Designing a Minibinder Against a Bacteroides Ferredoxin

How can a small helical protein grip a surface that mixes positive and negative charges? At this site, arginines and lysines lie among acidic side chains, polar groups and a few nonpolar ones. Burying them means giving up water, so a binder must offer suitable partners in return.

The target is a ferredoxin from an unclassified Bacteroides, possibly just one domain of it: MANVKDIEGIGPVLGDKLEKAGIVTVESLLENGATRSGRANIARETGISESQILDFVNMADLMRVKGVGAEFAELLQAAGVDTIKELRTRNAENLQQKLEEVHAEKGLTRRVPSLDMVRDFIAQAGSTDPSITY

The starting binder has 64 residues and presents two helices joined by a loop: SPSNLSPRERAFYRRRYDRKLRRAYRTGSPDEEELAALVELYREEWRALGLSDADYEELVRAAQ

Modelled complex:
Amino acid sequence: MANVKDIEGIGPVLGDKLEKAGIVTVESLLENGATRSGRANIARETGISESQILDFVNMADLMRVKGVGAEFAELLQAAGVDTIKELRTRNAENLQQKLEEVHAEKGLTRRVPSLDMVRDFIAQAGSTDPSITY
Amino acid sequence: SPSNLSPRERAFYRRRYDRKLRRAYRTGSPDEEELAALVELYREEWRALGLSDADYEELVRAAQ
Repeated sequence: MANVKDIEGIGPVLGDKLEKAGIVTVESLLENGATRSGRANIARETGISESQILDFVNMADLMRVKGVGAEFAELLQAAGVDTIKELRTRNAENLQQKLEEVHAEKGLTRRVPSLDMVRDFIAQAGSTDPSITY
Repeated sequence: SPSNLSPRERAFYRRRYDRKLRRAYRTGSPDEEELAALVELYREEWRALGLSDADYEELVRAAQ
């Protein structure tokens, strides 16, 4: 069960604000922030902007994919994949190659997902109902 | 559905989708099929926000 503070950009200050609003886990962030009205409520309770909350919710969405933690989710976003809906549009070979390029350029993660892992991530994305509405 | 977005929110989403479209068209990572799927995905999201098709087409043209 991943903590919201694992998400890039959520440090002690923002994490404490979310916790006081009852949002401690990545799963709960997605559940509470999936709808526009939910994000507006979080913003009202925490003082965090709705736009920033949407960015965090997108990260939580990616982390629904088994094998994608905060590290790989960050790498995926750097490679241009923000959500599960975007992930399922990608060709595995093209995406894996881009992940290698981003890793070589930015060094965001300790390792890069293998092609087999990327194929699995995309397959999972294809069978997962979208959560986020606008 | 009609958009209830404030001017600040509209500007935010315009910048967000401008960035997404430019990234998609200019990085060379998506192939032609992936690109078409992404552009349509972003169009659906843009419409769900209640923003105009004309403005979206401006963003697509600008990204190319």

Every complex here is a computer model, and every outcome is predicted rather than measured. Each trial mutates the incumbent, meaning the best binder so far, and is compared with it.

Trial 1. What follows from K20->R and L49->K? Binder K20, in helix 1, forms salt bridges with target D82 and E86, while L49, in helix 2, rests against target Y134. Prediction: the variant comes out behind, with no reliable placement on the target, so the starting design stays. Arginine keeps the charge but changes its shape, and lysine puts a charge at a nonpolar contact. Either could be responsible.

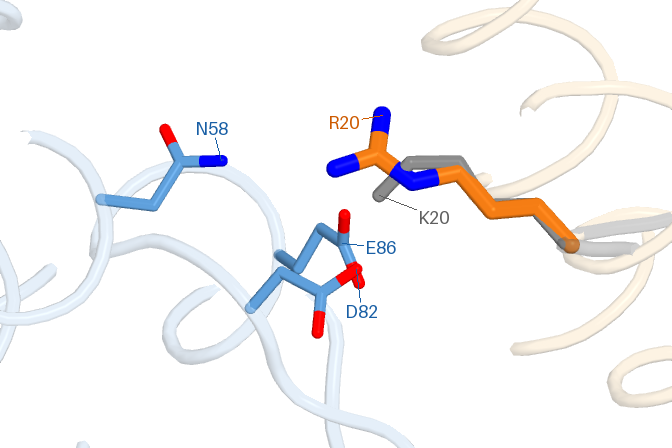
K20->R, overlaid on the earlier pose near target N58, D82 and E86, with the old side chain gray, the new one orange and target residues blue. Throughout, dashed lines are the polar contacts of just the one model drawn; the discussion ignores those that don't recur across predictions.

Trial 2. How does the binder respond to Y17->F and E34->D? Y17, in helix 1, only grazes target Y134. E34, in helix 2, lies against target R90 and N91, pairs with the charge of R90, and hydrogen-bonds to N94 and the N91 backbone. Prediction: predicted affinity is lower, and the pair is dropped. The complex is too uncertain to read. Aspartate may be too short for these partners, though the lost Y17 hydroxyl could also matter.

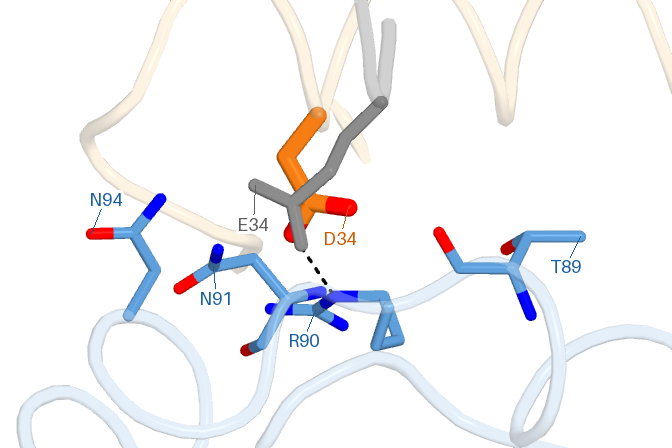
E34->D beside target T89, R90, N91 and N94.

Trial 3. What about L5->Y, P7->E and K20->R? L5, in the opening loop, brushes target R36. In helix 1, P7 has no lasting contact, and K20 bridges to target D82 and E86. Prediction: this set falls behind and yields no dependable pose. Arginine at 20 has now appeared in two weaker variants, which hints that lysine fits the acidic pair better, but neither trial isolates it.

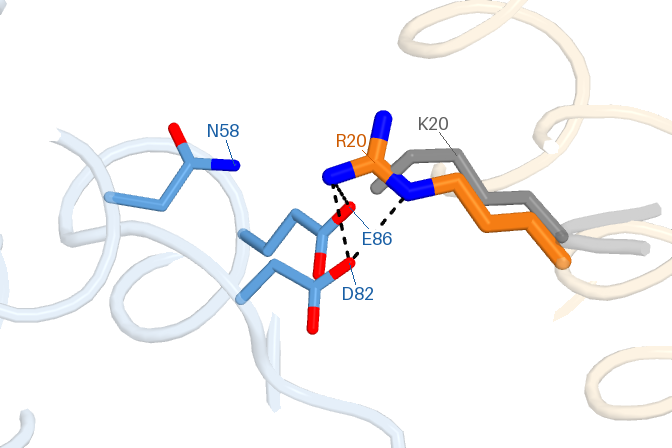
K20->R with target N58, D82 and E86.

Trial 4. Where do P2->R and Y42->H lead? P2, in the opening loop, has no regular target partner. Y42, in helix 2, lies against target E86 and hydrogen-bonds to it. Prediction: the variant comes out ahead and becomes the incumbent, carrying both mutations. H42 still leans on E86 but lacks the hydrogen bond, and R2 finds no steady partner. These contacts do not explain the gain.

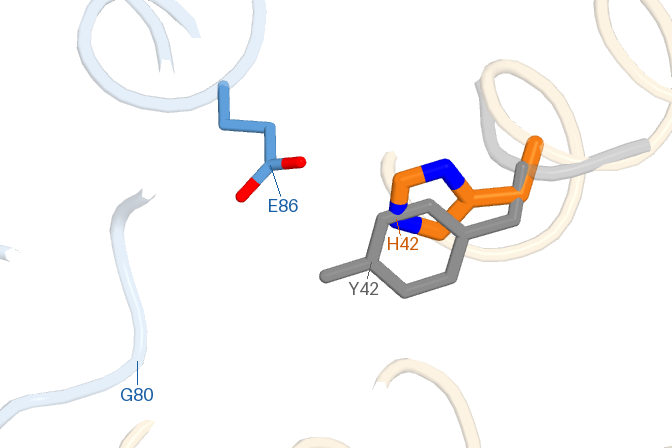
Y42->H near target G80 and E86.

Trial 5. What is the effect of L5->A and R23->K? L5 touches target R36 lightly, while R23, in helix 1, sits against target G80 and forms a salt bridge with D82. Prediction: predicted affinity is much lower, and the incumbent holds. No convincing pose emerges. Lysine keeps the charge but lacks arginine's reach and flat guanidinium group, a plausible loss here, although trimming L5 may contribute.

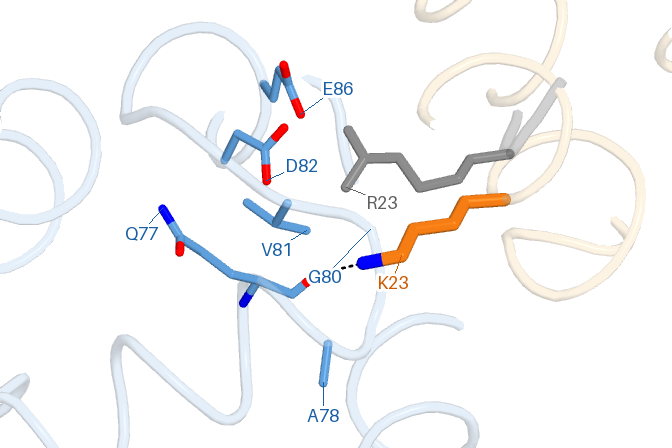
R23->K among target Q77, A78, G80, V81, D82 and E86.

Trial 6. How do L38->M, E45->R and L49->Q fare in helix 2? L38 presses on target E86, E45 pairs with target K85, and both E45 and L49 lie against target Y134. Prediction: the variant lands far behind, without a trustworthy pose, and is discarded. Reversing the charge opposite K85 is a likely cost, but the changes to the leucines cannot be separated from it.

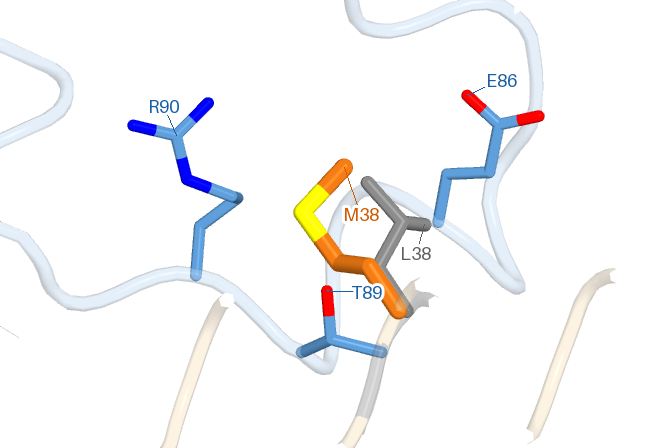
L38->M, overlaid on the earlier pose, with target E86, T89 and R90.

Trial 7. What comes of R16->H, P30->R and H42->Y? R16, in helix 1, contacts target L54 and forms a salt bridge with D55. Loop residue P30 skims target R90, and H42 rests on target E86. Prediction: predicted affinity is higher, and all three mutations enter the incumbent. Y42 regains its hydrogen bond to E86, H16 keeps the L54 contact without the salt bridge, and R30 has no steady partner. Binder F12 trades target L54 for E50, and binder Y13 now meets target R36. The restored bond or the repacking of helix 1 may help, but no single mutation can take the credit.

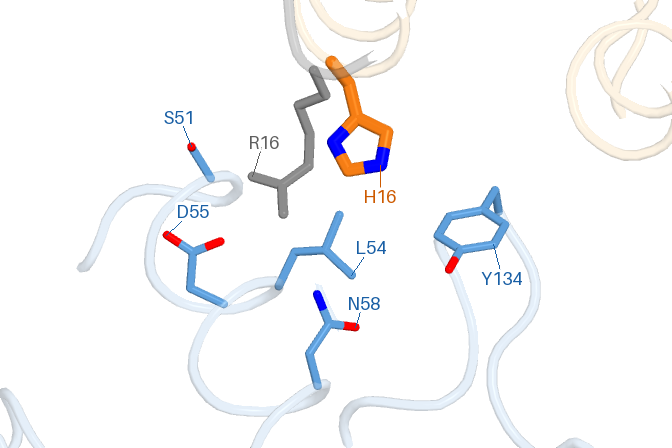
R16->H near target S51, L54, D55, N58 and Y134.

Trial 8. What does E9->S do alone? E9, early in helix 1, forms a salt bridge with target R36. Prediction: the variant comes out far behind, so E9 stays. Serine still hydrogen-bonds to R36, but a short, neutral side chain is probably a poor substitute for a carboxylate facing arginine.

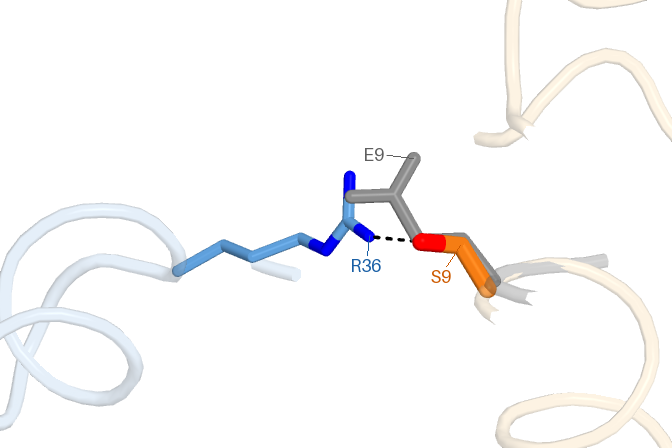
E9->S and target R36.

Trial 9. What happens with L38->Y, L41->W and E45->Y? Along helix 2, L38 contacts target E86, L41 contacts target K85, and E45 pairs with K85 while touching target Y134. Prediction: a large drop in predicted affinity leaves the incumbent in place. The model gives no firm pose. Three aromatic rings may crowd this face of the helix, and the acid opposite K85 is also gone.

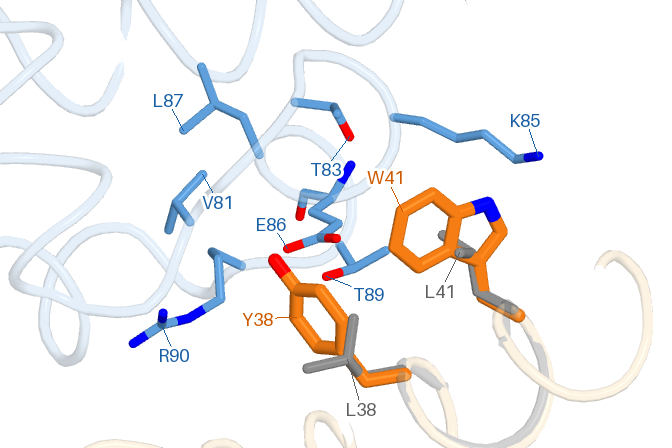
L41->W and L38->Y, overlaid on the earlier pose, with target V81, T83, K85, E86, L87, T89 and R90.

Trial 10. How do R2->Q, D31->T and E34->Q compare? R2 has no steady contact, and loop residue D31 just reaches target N94. E34 lies against target R90 and N91, with a salt bridge to R90 and a hydrogen bond to the N91 backbone. Prediction: the set is far behind and is not kept. Its pose is unresolved. Glutamine retains glutamate's length without its charge, so trials 2 and 10 together suggest that position 34 needs both, though each includes other mutations.

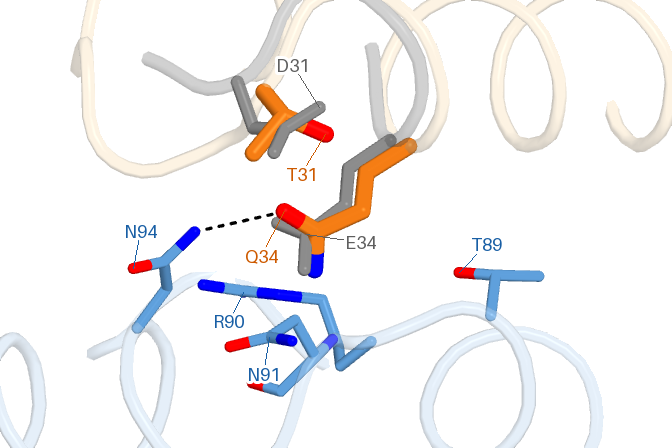
E34->Q and D31->T beside target T89, R90, N91 and N94.

Trial 11. What does E45->Y do by itself? E45, in helix 2, pairs with target K85 and lies against target Y134. Prediction: predicted affinity is much lower, so glutamate remains. No reliable pose is found. This mutation alone is enough for a large loss, so trial 9 says little about positions 38 and 41. Both arginine and tyrosine at 45 remove the negative charge facing K85, the likely common cause.

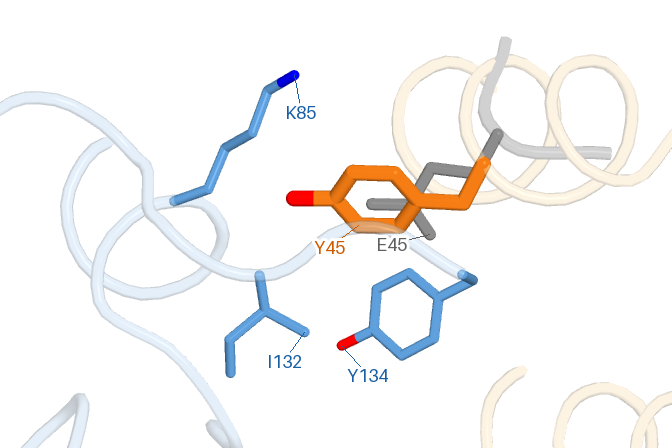
E45->Y with target K85, I132 and Y134.

Trial 12. What results from H16->P and D31->T? H16, within helix 1, rests on target L54, and D31 makes slight contact with target N94 from the loop. Prediction: the variant trails by a wide margin and is set aside, its placement uncertain. Proline lacks the backbone NH that a helix uses and may distort helix 1. However, T31 also appears in trial 10 and could share the blame.

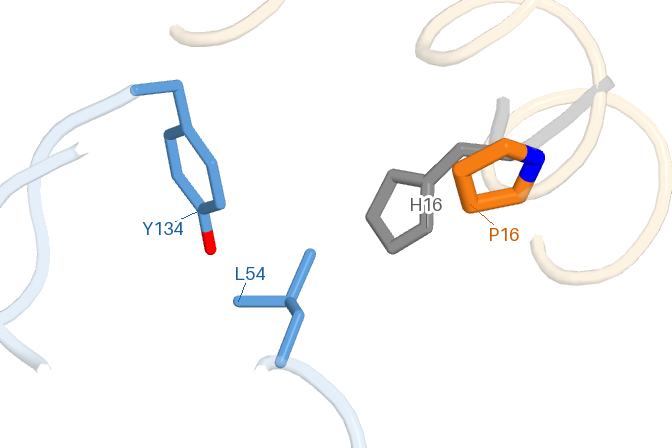
H16->P near target L54 and Y134.

Trial 13. How does A37->G turn out? In this incumbent, A37 of helix 2 has no persistent target contact. Prediction: predicted affinity falls sharply, and alanine is retained. Glycine makes no steady contact either, so contacts do not account for the loss. Its flexibility may weaken the helix that presents E34, L38 and L41.

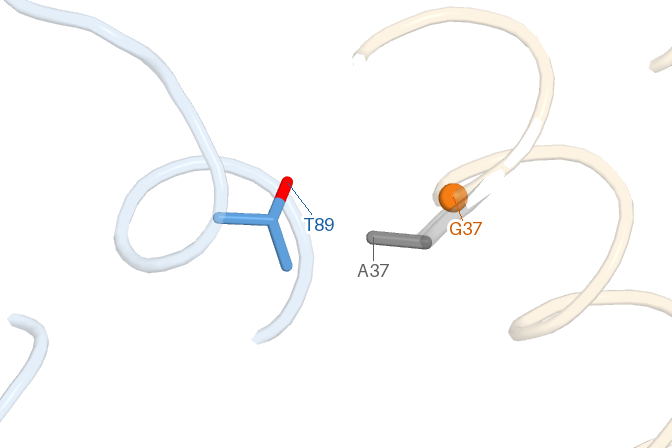
A37->G and target T89.

Trial 14. What follows from T27->S? T27, at the end of helix 1, has a backbone hydrogen bond with target K98. Prediction: the variant comes out far ahead, and S27 joins the incumbent. S27 itself only grazes K98, but binder S29 now lies against K98 and makes hydrogen bonds with target R90, including one involving backbone. Binder F12 loses its contact with target E50. Removing threonine's branching methyl group may let the adjoining loop settle better against the target.

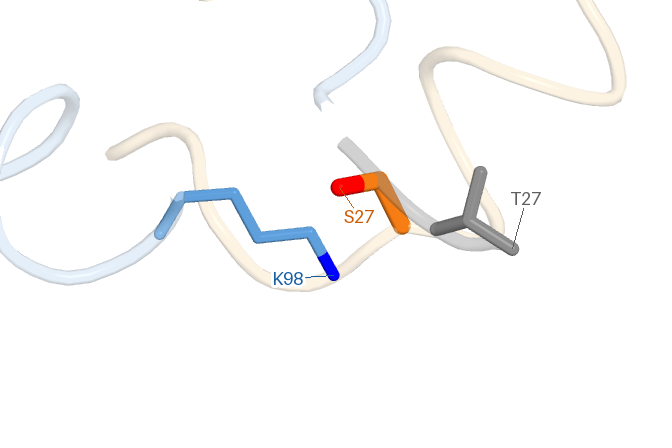
T27->S beside target K98.

Trial 15. What do S1->E, L5->F and R30->T bring? S1 has no stable contact, and L5 brushes target R36. Loop residue R30 now hydrogen-bonds to the backbone of target G80 and lies against target R90, despite their like charges. Prediction: predicted affinity is far lower, and the incumbent stands. E1 finds no partner, F5 settles against R36, and T30 scarcely reaches R90, with no bond to G80. Binder S27 gains a backbone hydrogen bond with target K98, while binder A37 loses the contact it has in the incumbent with target T89. Losing arginine's reach may outweigh the new contacts, though the mutations are not separated.

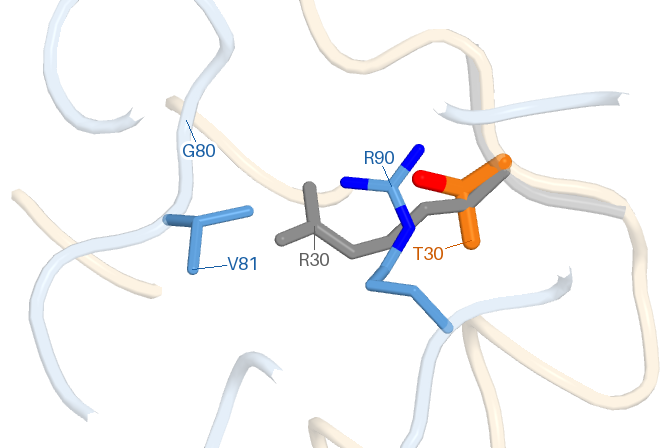
R30->T with target G80, V81 and R90.

Trial 16. What happens when H16->R and R30->P restore two starting residues? H16 lightly touches target L54 and Y134, while R30 bonds to the target G80 backbone and rests on R90. Prediction: the variant finishes far behind, with no credible pose, and is dropped. As in trial 15, replacing R30 accompanies a large loss, which suggests that its contacts matter, but the return of R16 may also cost.

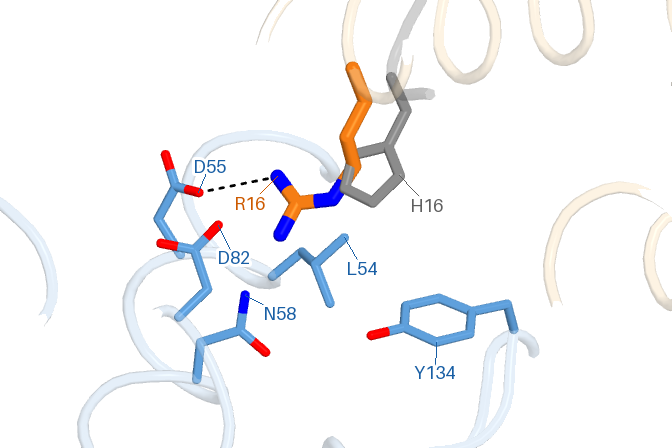
H16->R near target L54, D55, N58, D82 and Y134.

The best design overall comes from trial 14 and carries P2->R, R16->H, T27->S and P30->R. It is far ahead of the start in the prediction, and its interface is modeled with confidence.

Final sequence: SRSNLSPRERAFYRRHYDRKLRRAYRSGSRDEEELAALVELYREEWRALGLSDADYEELVRAAQ

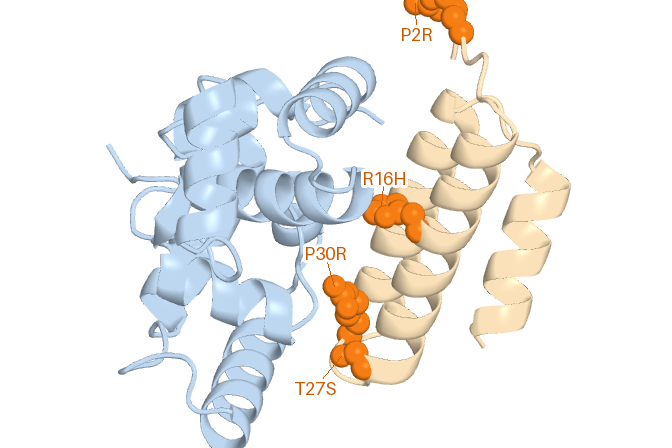
The final complex, with the target pale blue, the binder pale orange and side chains that differ from the start as orange spheres.

What does this target want? The predictions favor charges matched to its local patches: binder K20 and R23 toward target D82 and E86, and glutamates at binder 34 and 45 toward target R90 and K85. Glutamate is also favored over serine at binder 9, although its salt bridge to target R36 is not among the final design's contacts.

Around these charges, the models place binder A37, L38, L41 and L49 against target T89, E86, K85 and Y134, with binder Y42 hydrogen-bonding to E86. Aromatic binder residues F12 and Y13 cover target S51, R36 and Y134. Near the loop, the predictions favor serine at binder 27, with S29 and D31 bonding to target R90 and N94, and probably a long arginine at 30 reaching the target G80 backbone.

The clearest changes to avoid, each predicted to be costly alone, are serine at binder 9, glycine at 37 and tyrosine at 45. Combined mutations also caution against proline within helix 1, and against assuming that side chains of equal charge are interchangeable at 20, 23 or 34.